Walking an antibody Fv through changes against the cell division protein FtsJ from Cohnella

The target is the cell division protein FtsJ from Cohnella, shown here as a sequence that may be only one domain of it: MKNLFLDDKRVAPDGYVLVKSVRQCIEYLERNAVARLSLDYNLGKNKPKGYRVALYMVRRKKFPPHITIHSNSPRGRMKMYRLLARHKPKGVSLEIRPLPTPLK
The binder is an antibody Fv, with a heavy and a light chain, each numbered sequentially from its first residue: VH: QVQLQESGPGLVKPSETLSLTCTVSGGSLSGAELSWIRQPPGKGLEWIGYIFSDGVSDYNPSLRSRVTISVDTSKNQFSLKLSSVTAADTAVYYCARYQISRRRDGSIDYIWGQGTMVTVSS VL: DIQMTQSPSSLSASVGDRVTITCQASQDVDLIVNWYQQKPGKAPKLLIYDDDNVATGVPSRFSGSGSGTDFTFTISSLQPEDIATYYCQQLLSGSDTFGLGTKVDIK

The predicted pose of the binder on its target:
Amino acid sequence: MKNLFLDDKRVAPDGYVLVKSVRQCIEYLERNAVARLSLDYNLGKNKPKGYRVALYMVRRKKFPPHITIHSNSPRGRMKMYRLLARHKPKGVSLEIRPLPTPLK
Amino acid sequence: QVQLQESGPGLVKPSETLSLTCTVSGGSLSGAELSWIRQPPGKGLEWIGYIFSDGVSDYNPSLRSRVTISVDTSKNQFSLKLSSVTAADTAVYYCARYQISRRRDGSIDYIWGQGTMVTVSS
Amino acid sequence: DIQMTQSPSSLSASVGDRVTITCQASQDVDLIVNWYQQKPGKAPKLLIYDDDNVATGVPSRFSGSGSGTDFTFTISSLQPEDIATYYCQQLLSGSDTFGLGTKVDIK
């Protein structure tokens, strides 16, 4: 299983695969078993927000076991958190890390 | 490039089952959210439900007891069945495909069929 | 269940006018909102997605904004080809809801 980090600007932590867009993230989730997913909200001017990945997981009824929201956007991270908390299975962990800290 | 075409009977009798098929060309069903939407004459849009190619689906609560959406990946098609129809089910029925666009990384494509009128009448 | 109250139901404006359409959600429940244009006899066309993102190929006079429960769609300078009905749509898992629409005409 893989660890996936969605961010258009930051370097992925060690042990994470970097994806820079909602499209790349969703394609990776479709094709791979993902153990840990870390999401940003803002992914560039006039681009879909990371909320779309959260919505995708809810509509697909398919969740990684461990989800982190690492967005600096207070409103954006709370939108994603509340959506995921409302719909996730009880075995899925969900946390917020608004200031990204290298895991290495 | 991706195109959707609705097909099926334009006239359905009350109490029978409305059955429509959407054929997708120029794109795969994989990874896409495949939807049905309807619009009664002179009225607004009503979402019916969606399905993914693996069968994961959800429906409008007001229609859930009468609706089934299914997918046939070998024909690149998905279908709507609405049972026990009444005159209130008379509408234009649209199929739609929602996918992240390949042309612009991260942009959203919402491609609709042209719609097909279904009249429920004796 | 979330209600989307779209207003006005219709409006008439002159070419070049700024047009504003609003949708108000009945609750602040983490909504994102899309905006569609529908011309008579045709399928709806996506103009604005995720509150404020302009869809590919859509003219820059179209924009969206919103926060909490209040979402706004704007045409900065109305053109004759903008005669249509406009719909908001909220996206929430298990219940996608459209507003009732706003019919836009030219005076």
């Amino acid at each position: 299983m893989k660890n996936l980090f969605l961010d258009d600007k930051r370097v992925a932590p060690d042990g994470y695969v970097l994806v820079k867009s909602v499209r790349q993230c969703i394609e990776y989730l479709e094709r791979n078993a993902v153990a840990r997913l870390s999401l940003d909200y803002n992914l560039g001017k006039n681009k879909p927000k990371g909320y779309r990945v959260a919505l995708y997981m809810v509509r697909r009824k398919k969740f990684p076991p461990h989800i982190t929201i690492h967005s600096n956007s207070p409103r954006g991270r709370m939108k994603m958190y509340r959506l995921l908390a409302r719909h996730k299975p009880k075995g899925v962990s969900l946390e917020i890390r608004p200031l990204p800290t290298p895991l290495k | 490039q991706v195109q959707l075409q609705e097909s099926g009977p334009g006239l359905v009798k009350p109490s029978e089952t409305l059955s429509l098929t959407c054929t997708v060309s120029g794109g795969s069903l994989s990874g896409a959210e495949l939807s049905w939407i309807r619009q009664p004459p002179g009225k607004g849009l009503e979402w019916i439900g969606y399905i993914f190619s693996d069968g994961v689906s959800d429906y409008n609560p007001s229609l859930r007891s009468r609706v089934t959406i299914s997918v046939d990946t070998s024909k690149n098609q998905f279908s709507l069945k609405l049972s026990s129809v009444t005159a209130a089910d008379t509408a234009v029925y649209y199929c739609a495909r929602y996918q992240i666009s390949r042309r612009r990384d991260g942009s959203i494509d919402y491609i609709w069929g042209q719609g097909t009128m279904v009249t429920v009448s004796s | 269940d979330i209600q989307m109250t779209q207003s006005p139901s219709s409006l008439s404006a002159s070419v070049g006018d700024r047009v504003t359409i609003t949708c108000q959600a009945s609750q602040d429940v983490d909504l994102i909102v899309n905006w569609y244009q529908q011309k008579p006899g045709k399928a709806p066309k996506l103009l604005i997605y995720d509150d404020d993102n302009v869809a590919t190929g859509v003219p820059s006079r179209f924009s969206g904004s919103g926060s909490g429960t209040d979402f706004t769609f704007t045409i900065s300078s109305l053109q004759p080809e903008d005669i249509a009905t406009y719909y908001c749509q909220q996206l929430l898992s298990g219940s996608d809801t459209f507003g009732l629409g706003t019919k836009v005409d030219i005076k």
Every structure and every statement about binding here comes from computation, not from an experiment.

The first variant carries two replacements in the second heavy-chain loop, CDR-H2: heavy Tyr50→Glu and heavy Val56→Glu. In the starting design, which is the first running best, the Tyr50 side chain hydrogen-bonds to the backbone of target Arg59 and its ring lies against that residue, while Val56 covers target Arg60 and Lys61. The pair is predicted to leave the hold of the binder on the target, versus the running best, far looser, so neither is kept. The model finds no placement it trusts, which leaves no new contacts to read. Acids near basic residues sound sensible, but perhaps they cannot replace the lost packing; the two effects cannot be separated.

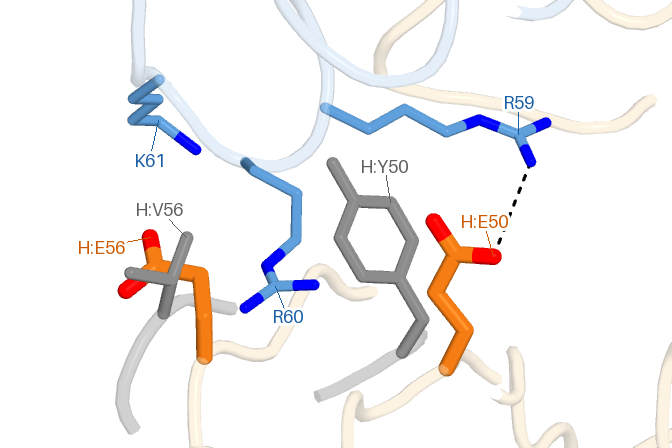
Heavy Tyr50→Glu and Val56→Glu near target Arg59, Arg60 and Lys61, with old side chains in gray, new ones in orange and target residues in blue. Throughout, dashed lines are the polar contacts of just the one model drawn; the text counts only contacts that most of the models share.

The next variant joins heavy Ser107→Thr, in CDR-H3, with light Asp30→Leu, in CDR-L1. Ser107 only grazes target Pro48. Asp30 does more: its backbone hydrogen-bonds to Tyr51, it rests against Lys79 and Arg82, and its acid forms salt bridges with Arg82 and Arg86. The model says the pair leaves the interface with the target about as strong as before, and the running best stays. Thr107 still only grazes Pro48. Leu30 gives up the salt bridges but lies against Met78, Lys79 and Arg82, and light Asp50, Gly68 and Leu91 each gain a hydrogen bond to the target. These gains may offset the lost charge pairs.

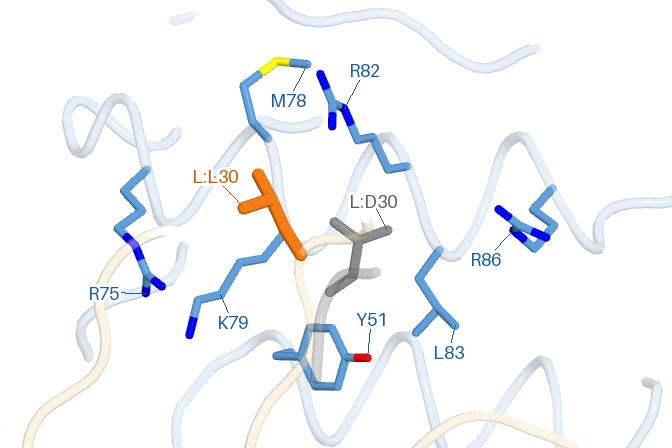
Light Asp30→Leu among target Tyr51, Met78, Lys79, Arg82 and Arg86.

Two neighbors in CDR-L3 change together in the following variant: light Ser93→Ala and light Gly94→Tyr. Ser93 sits against target Val58, and Gly94 has no lasting contact. The predicted grip of this variant on the target tightens, and both replacements are carried forward. The backbone of Ala93 now hydrogen-bonds to Arg59, and its side chain meets His87. Tyr94 spreads over Val58, Arg59, Lys61 and His87. Nearby, heavy Asp58 gains a salt bridge with Lys61, and the backbone of light Leu92 a hydrogen bond to Arg59. A plausible reason is that a large aromatic ring covers surface that glycine, with no side chain, leaves bare, though the two replacements are not tested apart.

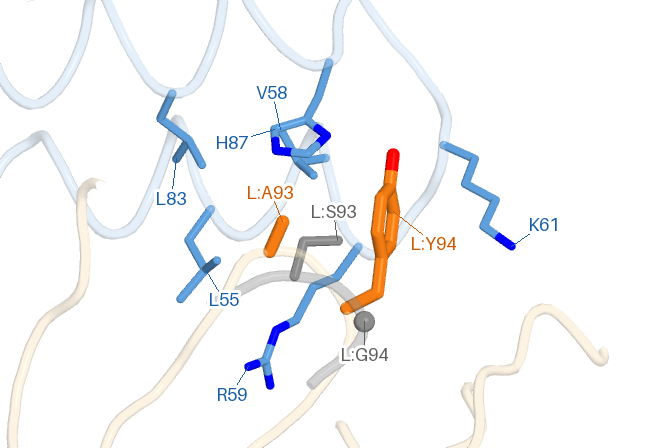
Light Ser93→Ala and Gly94→Tyr beside target Val58, Arg59, Lys61 and His87.

Now heavy Glu33→Asp, in CDR-H1, is paired with light Ala93→Met, in CDR-L3. Glu33 forms a salt bridge with target Arg59; Ala93 has the Arg59 and His87 contacts just described. Together they are predicted to leave the binder's hold on the target much looser than in the running best, and both are dropped. Asp33 keeps its salt bridge, but Met93 has no steady contact, and light Tyr94 comes away from Val58 and Arg59. Methionine may simply be too bulky for this spot, although the shorter acid at heavy 33 cannot be cleared of blame.

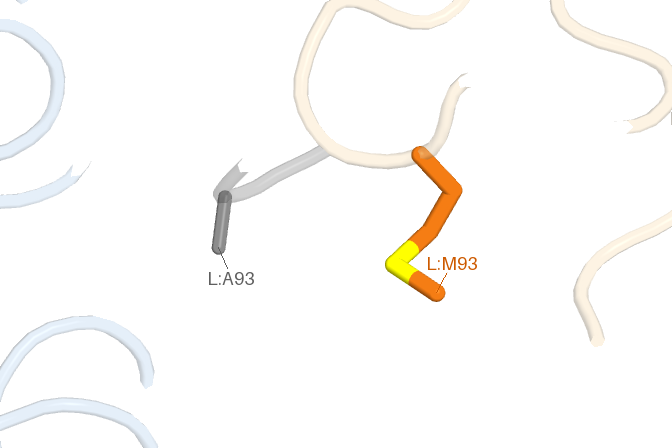
Light Ala93→Met, with the old binder laid onto the new pose and no target residue close enough to be drawn.

Light Asp50→Glu is a single replacement in CDR-L2. Asp50 lies against target Arg52 and forms a salt bridge with it. The model says this replacement leaves the interface with the target essentially intact, so the running best does not change. Glu50 still lies against Arg52, reaches Pro48, and hydrogen-bonds through its side chain to the backbone of Lys49, but the salt bridge is no longer seen. Heavy Ile108 and light Ile32 also lose their contact with Arg52. Glutamate has the same charge on a slightly longer side chain, which may explain such an even trade.

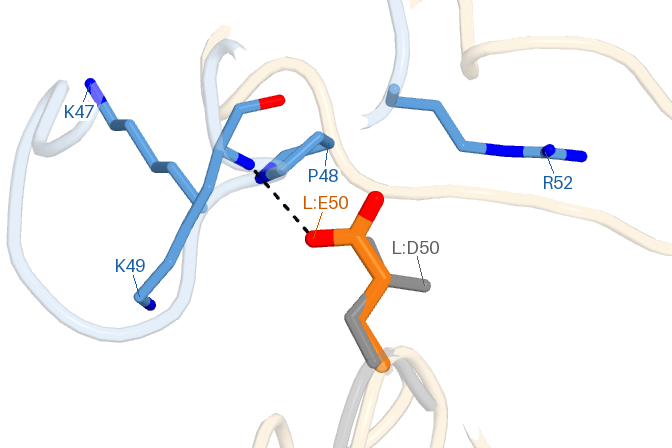
Light Asp50→Glu near target Pro48, Lys49 and Arg52.

Heavy Asp58→Trp changes the far end of CDR-H2, where Asp58 forms a salt bridge with target Lys61. The predicted grip of the Trp58 variant on the target loosens, and the aspartate stays. Trp58 lies against Lys61, but light Tyr94 loses its own contact there. The large ring probably competes with Tyr94 for the same lysine, while removing an acid that suits it.

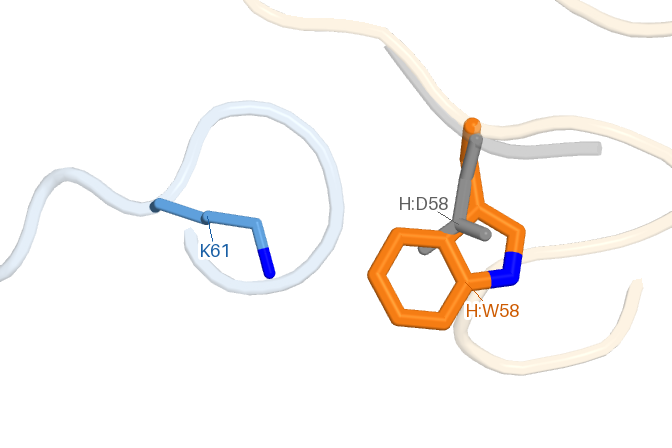
Heavy Asp58→Trp beside target Lys61.

The next pair is heavy Asp54→Pro, in CDR-H2, and light Leu92→Glu, in CDR-L3. Asp54 forms a salt bridge with target Arg60, while Leu92 touches the target only through a backbone hydrogen bond to Arg59. This variant's hold on the target is predicted to be far looser than that of the running best, and neither replacement is kept. Pro54 is left just grazing Arg60. Glu92 keeps the backbone hydrogen bond, but light Tyr94 loses contact with Arg59, and light Asn53 loses a hydrogen bond to Lys49. Proline cannot supply the negative charge that pairs with Arg60, a likely part of the loss, but the share due to Glu92 is unknown.

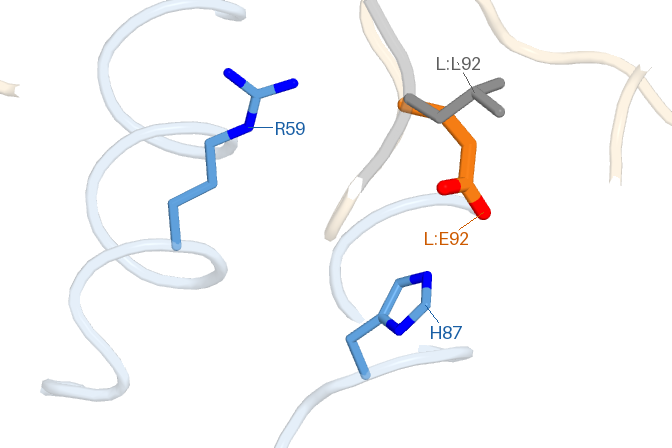
Light Leu92→Glu near target Arg59 and His87.

Here tyrosine enters twice, as heavy Gly106→Tyr in CDR-H3 and light Leu91→Tyr in CDR-L3. Gly106 makes only marginal contact with target Lys47 and Pro48; Leu91 rests against Leu55. The model says this pair weakens the interface with the target severely, and the running best stands. Tyr106 does meet Ser21 and Lys47, and Tyr91 still meets Leu55. Around them, however, heavy Asp105 loses its backbone hydrogen bond to Lys47, light Tyr49 loses its side-chain hydrogen bond to the backbone of Asn46, and light Ile32 leaves Arg52. The added bulk may push neighbors out of place, but which tyrosine is responsible is unclear.

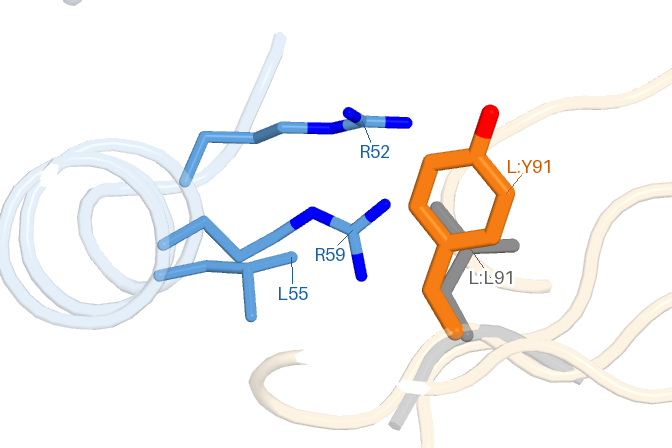
Light Leu91→Tyr near target Arg52, Leu55 and Arg59.

Light Leu92→Val returns to CDR-L3 with a single replacement. Again, the only contact Leu92 makes is its backbone hydrogen bond to target Arg59. The predicted grip of the Val92 variant on the target loosens, and leucine is retained. Val92 keeps the hydrogen bond, yet light Tyr94 comes away from Arg59 and His87, and light Asn53 loses its hydrogen bond to Lys49. Since the leucine side chain has no steady contact of its own with the target, its size and greasy character may instead help support the loop.

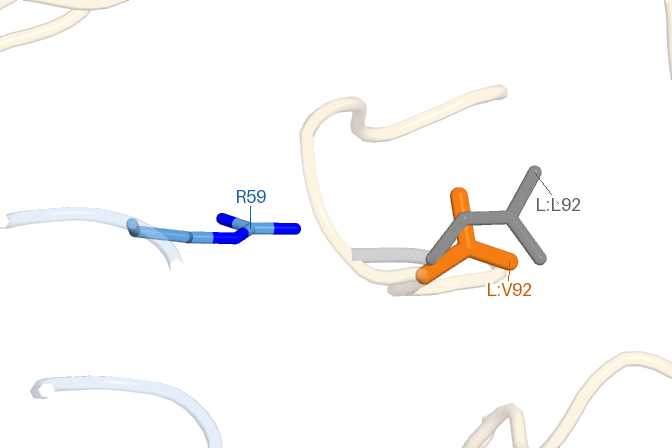
Light Leu92→Val near target Arg59.

Heavy Ile100→Tyr lies in CDR-H3, where Ile100 covers target Val22 and Arg23. It is predicted to leave the hold of the binder on the target tighter than in the running best, and it is carried forward. Tyr100 keeps both contacts and extends to Ile26 and Pro48. Heavy Tyr98 gains a hydrogen bond to Arg52, and the backbone of light Leu31 gains one to Tyr51. There are costs: the salt bridge between heavy Asp58 and Lys61 disappears, heavy Ile108 leaves Arg52, and light Tyr94 leaves Arg59. The likeliest reason for the net gain is the larger aromatic surface set against a mostly greasy patch.

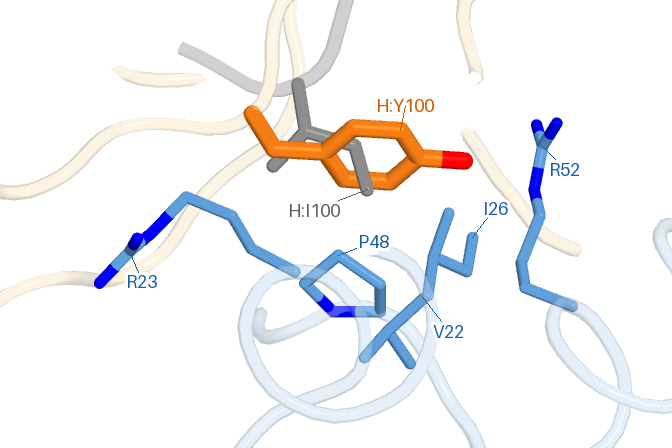
Heavy Ile100→Tyr among target Val22, Arg23, Ile26 and Pro48.

Heavy Tyr50→Phe removes only a hydroxyl group in CDR-H2. Tyr50 uses its side chain to hydrogen-bond to the backbone of target Arg59, and also lies against that residue. The model says this replacement leaves the interface with the target about as strong as it was, and the running best is unchanged. Phe50 still lies against Arg59 without the hydrogen bond, and heavy Asp58 regains its salt bridge with Lys61. The ring may therefore matter more here than the hydroxyl.

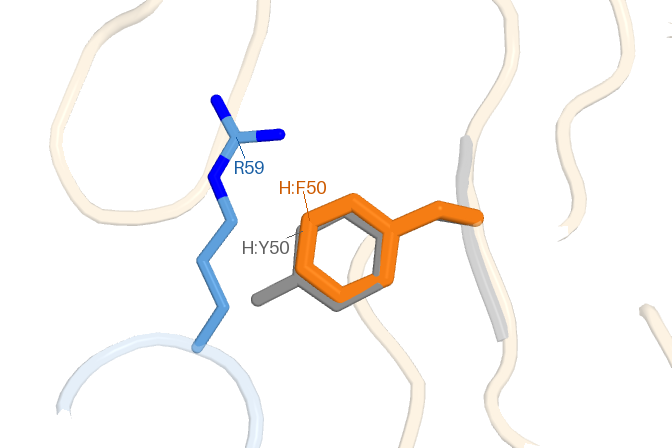
Heavy Tyr50→Phe against target Arg59.

Heavy Gly106→Glu puts an acid in CDR-H3 where glycine only grazes target Lys47 and Pro48. The predicted grip of the Glu106 variant on the target neither tightens nor loosens appreciably, so glycine stays. Glu106 hydrogen-bonds to Ser21 and forms a salt bridge with Arg23, and heavy Ile108 returns to Arg52. On the other side, light Asp30 loses contact with Leu83, and light Leu31 loses its backbone hydrogen bond to Tyr51. The gains and losses may roughly cancel.

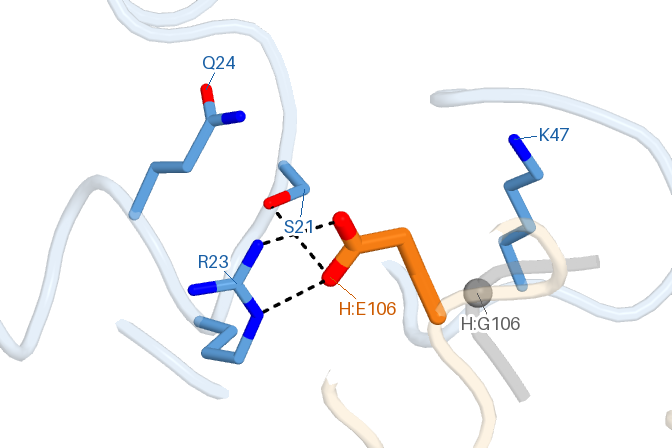
Heavy Gly106→Glu near target Ser21, Arg23 and Lys47.

Two light-chain replacements come next: Asp28→Leu in CDR-L1 and Ala93→Ile in CDR-L3. Asp28 binds target Arg82 twice, through a backbone hydrogen bond and a salt bridge. Ala93 hydrogen-bonds to Arg59 through its backbone and touches His87. The pair is predicted to leave the binder's hold on the target far looser than in the running best, and both are discarded. Leu28 has no steady contact. Ile93 covers Val58, Arg59 and His87 but loses the backbone hydrogen bond, and light Asp30 loses its salt bridge with Arg86. Swapping an acid for a greasy side chain beside Arg82 is a likely cause, with the bulkier residue at 93 another.

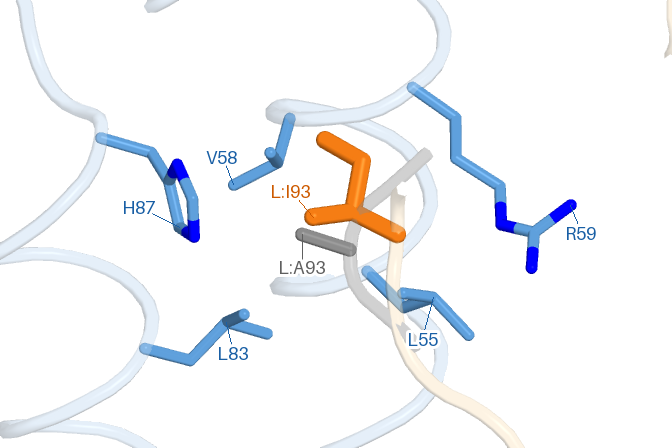
Light Ala93→Ile near target Val58, Arg59 and His87.

Heavy Ser30→Asn lies in CDR-H1, at the margin of the interface, where Ser30 just reaches target Glu30. The model says it leaves the interface with the target nearly unchanged, and serine stays. Asn30 has no steady contact; light Asp30 loses Leu83, and light Leu31 loses its hydrogen bond to Tyr51. A small polar swap at so peripheral a position probably has little to gain or lose.

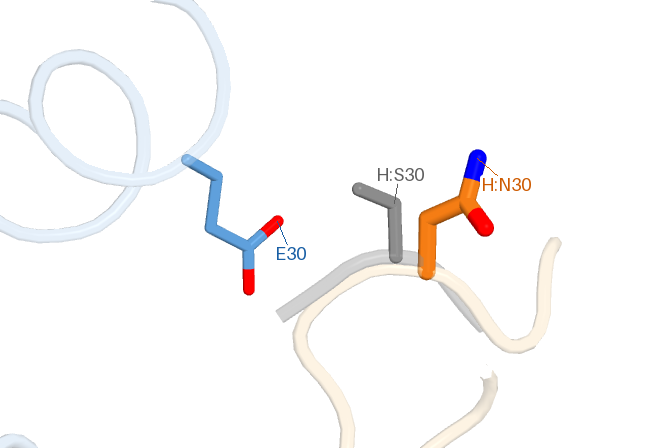
Heavy Ser30→Asn near target Glu30.

Light Val54→Leu, in CDR-L2, is joined with light Leu91→Ile, in CDR-L3. Val54 hydrogen-bonds through its backbone to target Asn46, and Leu91 rests against Leu55. The predicted grip of this variant on the target neither tightens nor loosens to speak of, so neither is adopted. Leu54 keeps its hydrogen bond, while Ile91 only skims Arg52, Leu55 and Arg59. Light Leu31 and Asn53 each lose a hydrogen bond. Both replacements stay greasy and similar in size, which may be why they are tolerated together.

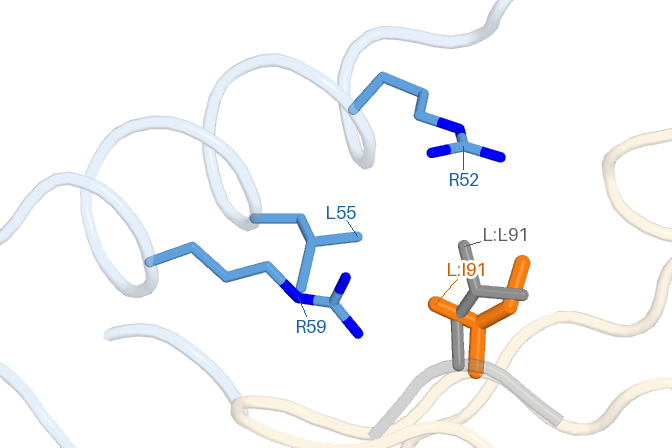
Light Leu91→Ile near target Arg52, Leu55 and Arg59.

Light Val29→Gly, in CDR-L1, is combined with light Asn53→Ser, in CDR-L2. Val29 makes slight contact with target Arg82 and Arg86. Asn53 lies against Asn46, hydrogen-bonds through its side chain to the backbone of Lys47, and hydrogen-bonds to Lys49. The two are predicted to leave the binder's hold on the target much as it was in the running best, which remains in place. Gly29 still makes slight contact, and Ser53 keeps every contact of Asn53. Light Asp50 also gains contacts with Lys49. Serine is small and polar like asparagine, a likely reason it substitutes well.

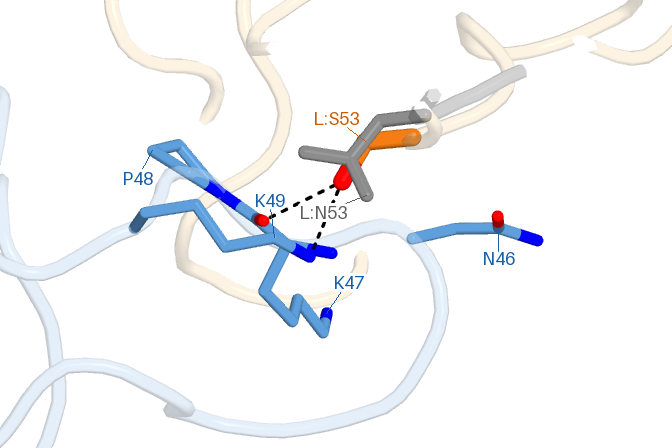
Light Asn53→Ser near target Asn46, Lys47 and Lys49, from the variant that also carries Val29→Gly.

Light Asn53→Ser is also tried alone, against the same Asn53 contacts. The model says this single replacement leaves the interface with the target about equally strong, and asparagine stays. Ser53 still meets Asn46 and hydrogen-bonds to Lys49, but the bond to the Lys47 backbone is gone, as is that of light Leu31 to Tyr51. Light Asp50 again gains contacts with Lys49, which may compensate.

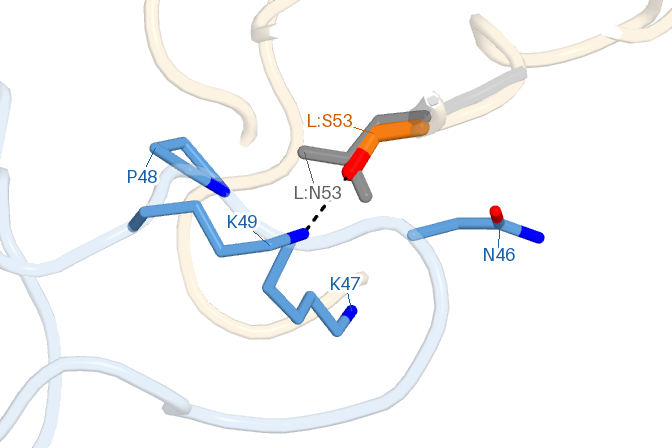
Light Asn53→Ser as a single replacement near target Asn46, Lys47 and Lys49.

The overall best is therefore the starting design with three replacements, light Ser93→Ala, light Gly94→Tyr and heavy Ile100→Tyr, and it is predicted to hold the target far more tightly than the start: VH: QVQLQESGPGLVKPSETLSLTCTVSGGSLSGAELSWIRQPPGKGLEWIGYIFSDGVSDYNPSLRSRVTISVDTSKNQFSLKLSSVTAADTAVYYCARYQYSRRRDGSIDYIWGQGTMVTVSS VL: DIQMTQSPSSLSASVGDRVTITCQASQDVDLIVNWYQQKPGKAPKLLIYDDDNVATGVPSRFSGSGSGTDFTFTISSLQPEDIATYYCQQLLAYSDTFGLGTKVDIK

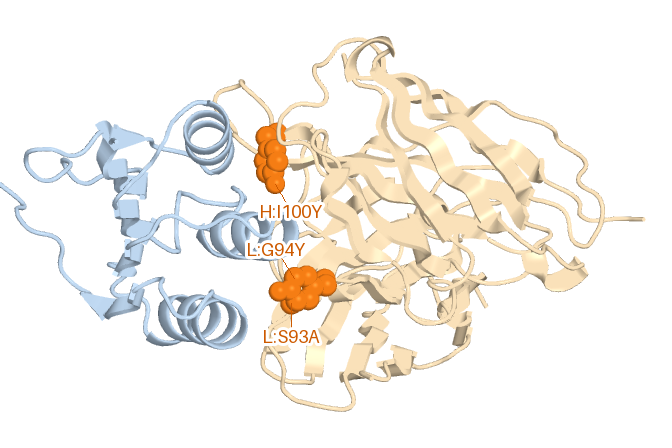
The whole final complex, with the target in pale blue, the binder in pale orange and the side chains that differ from the start as orange spheres.

This target presents many arginines and lysines with greasy patches between them, and the predictions favor a binder that answers both. For the basic residues, they favor acids: heavy Glu33 and light Asp96 at Arg59, heavy Asp54 at Arg60, light Asp50 at Arg52, and light Asp28 at Arg82. Evidence for heavy 54 and light 28 comes only from paired replacements, and light Asp96 is never varied. Not every acid is essential, since leucine at light 30 is tolerated in a pair and glutamate works about as well at light 50. Nor is charge enough, as the two glutamates at heavy 50 and 56 suggest.

For the greasy patches, the predictions favor aromatic rings at heavy 100, over Val22, Ile26 and Pro48, and at heavy 50, against Arg59, where phenylalanine serves about as well as tyrosine. Tyrosine at light 94 also looks favorable, though it arrives together with Ala93. Light 93 seems to want a small residue, since methionine and isoleucine both appear in much weaker pairs. Leucine is favored at light 92, a modest greasy residue at light 91, and a small polar one at light 53. What to avoid is tryptophan at heavy 58, and, with less certainty, proline at heavy 54 and tyrosine at heavy 106 or light 91.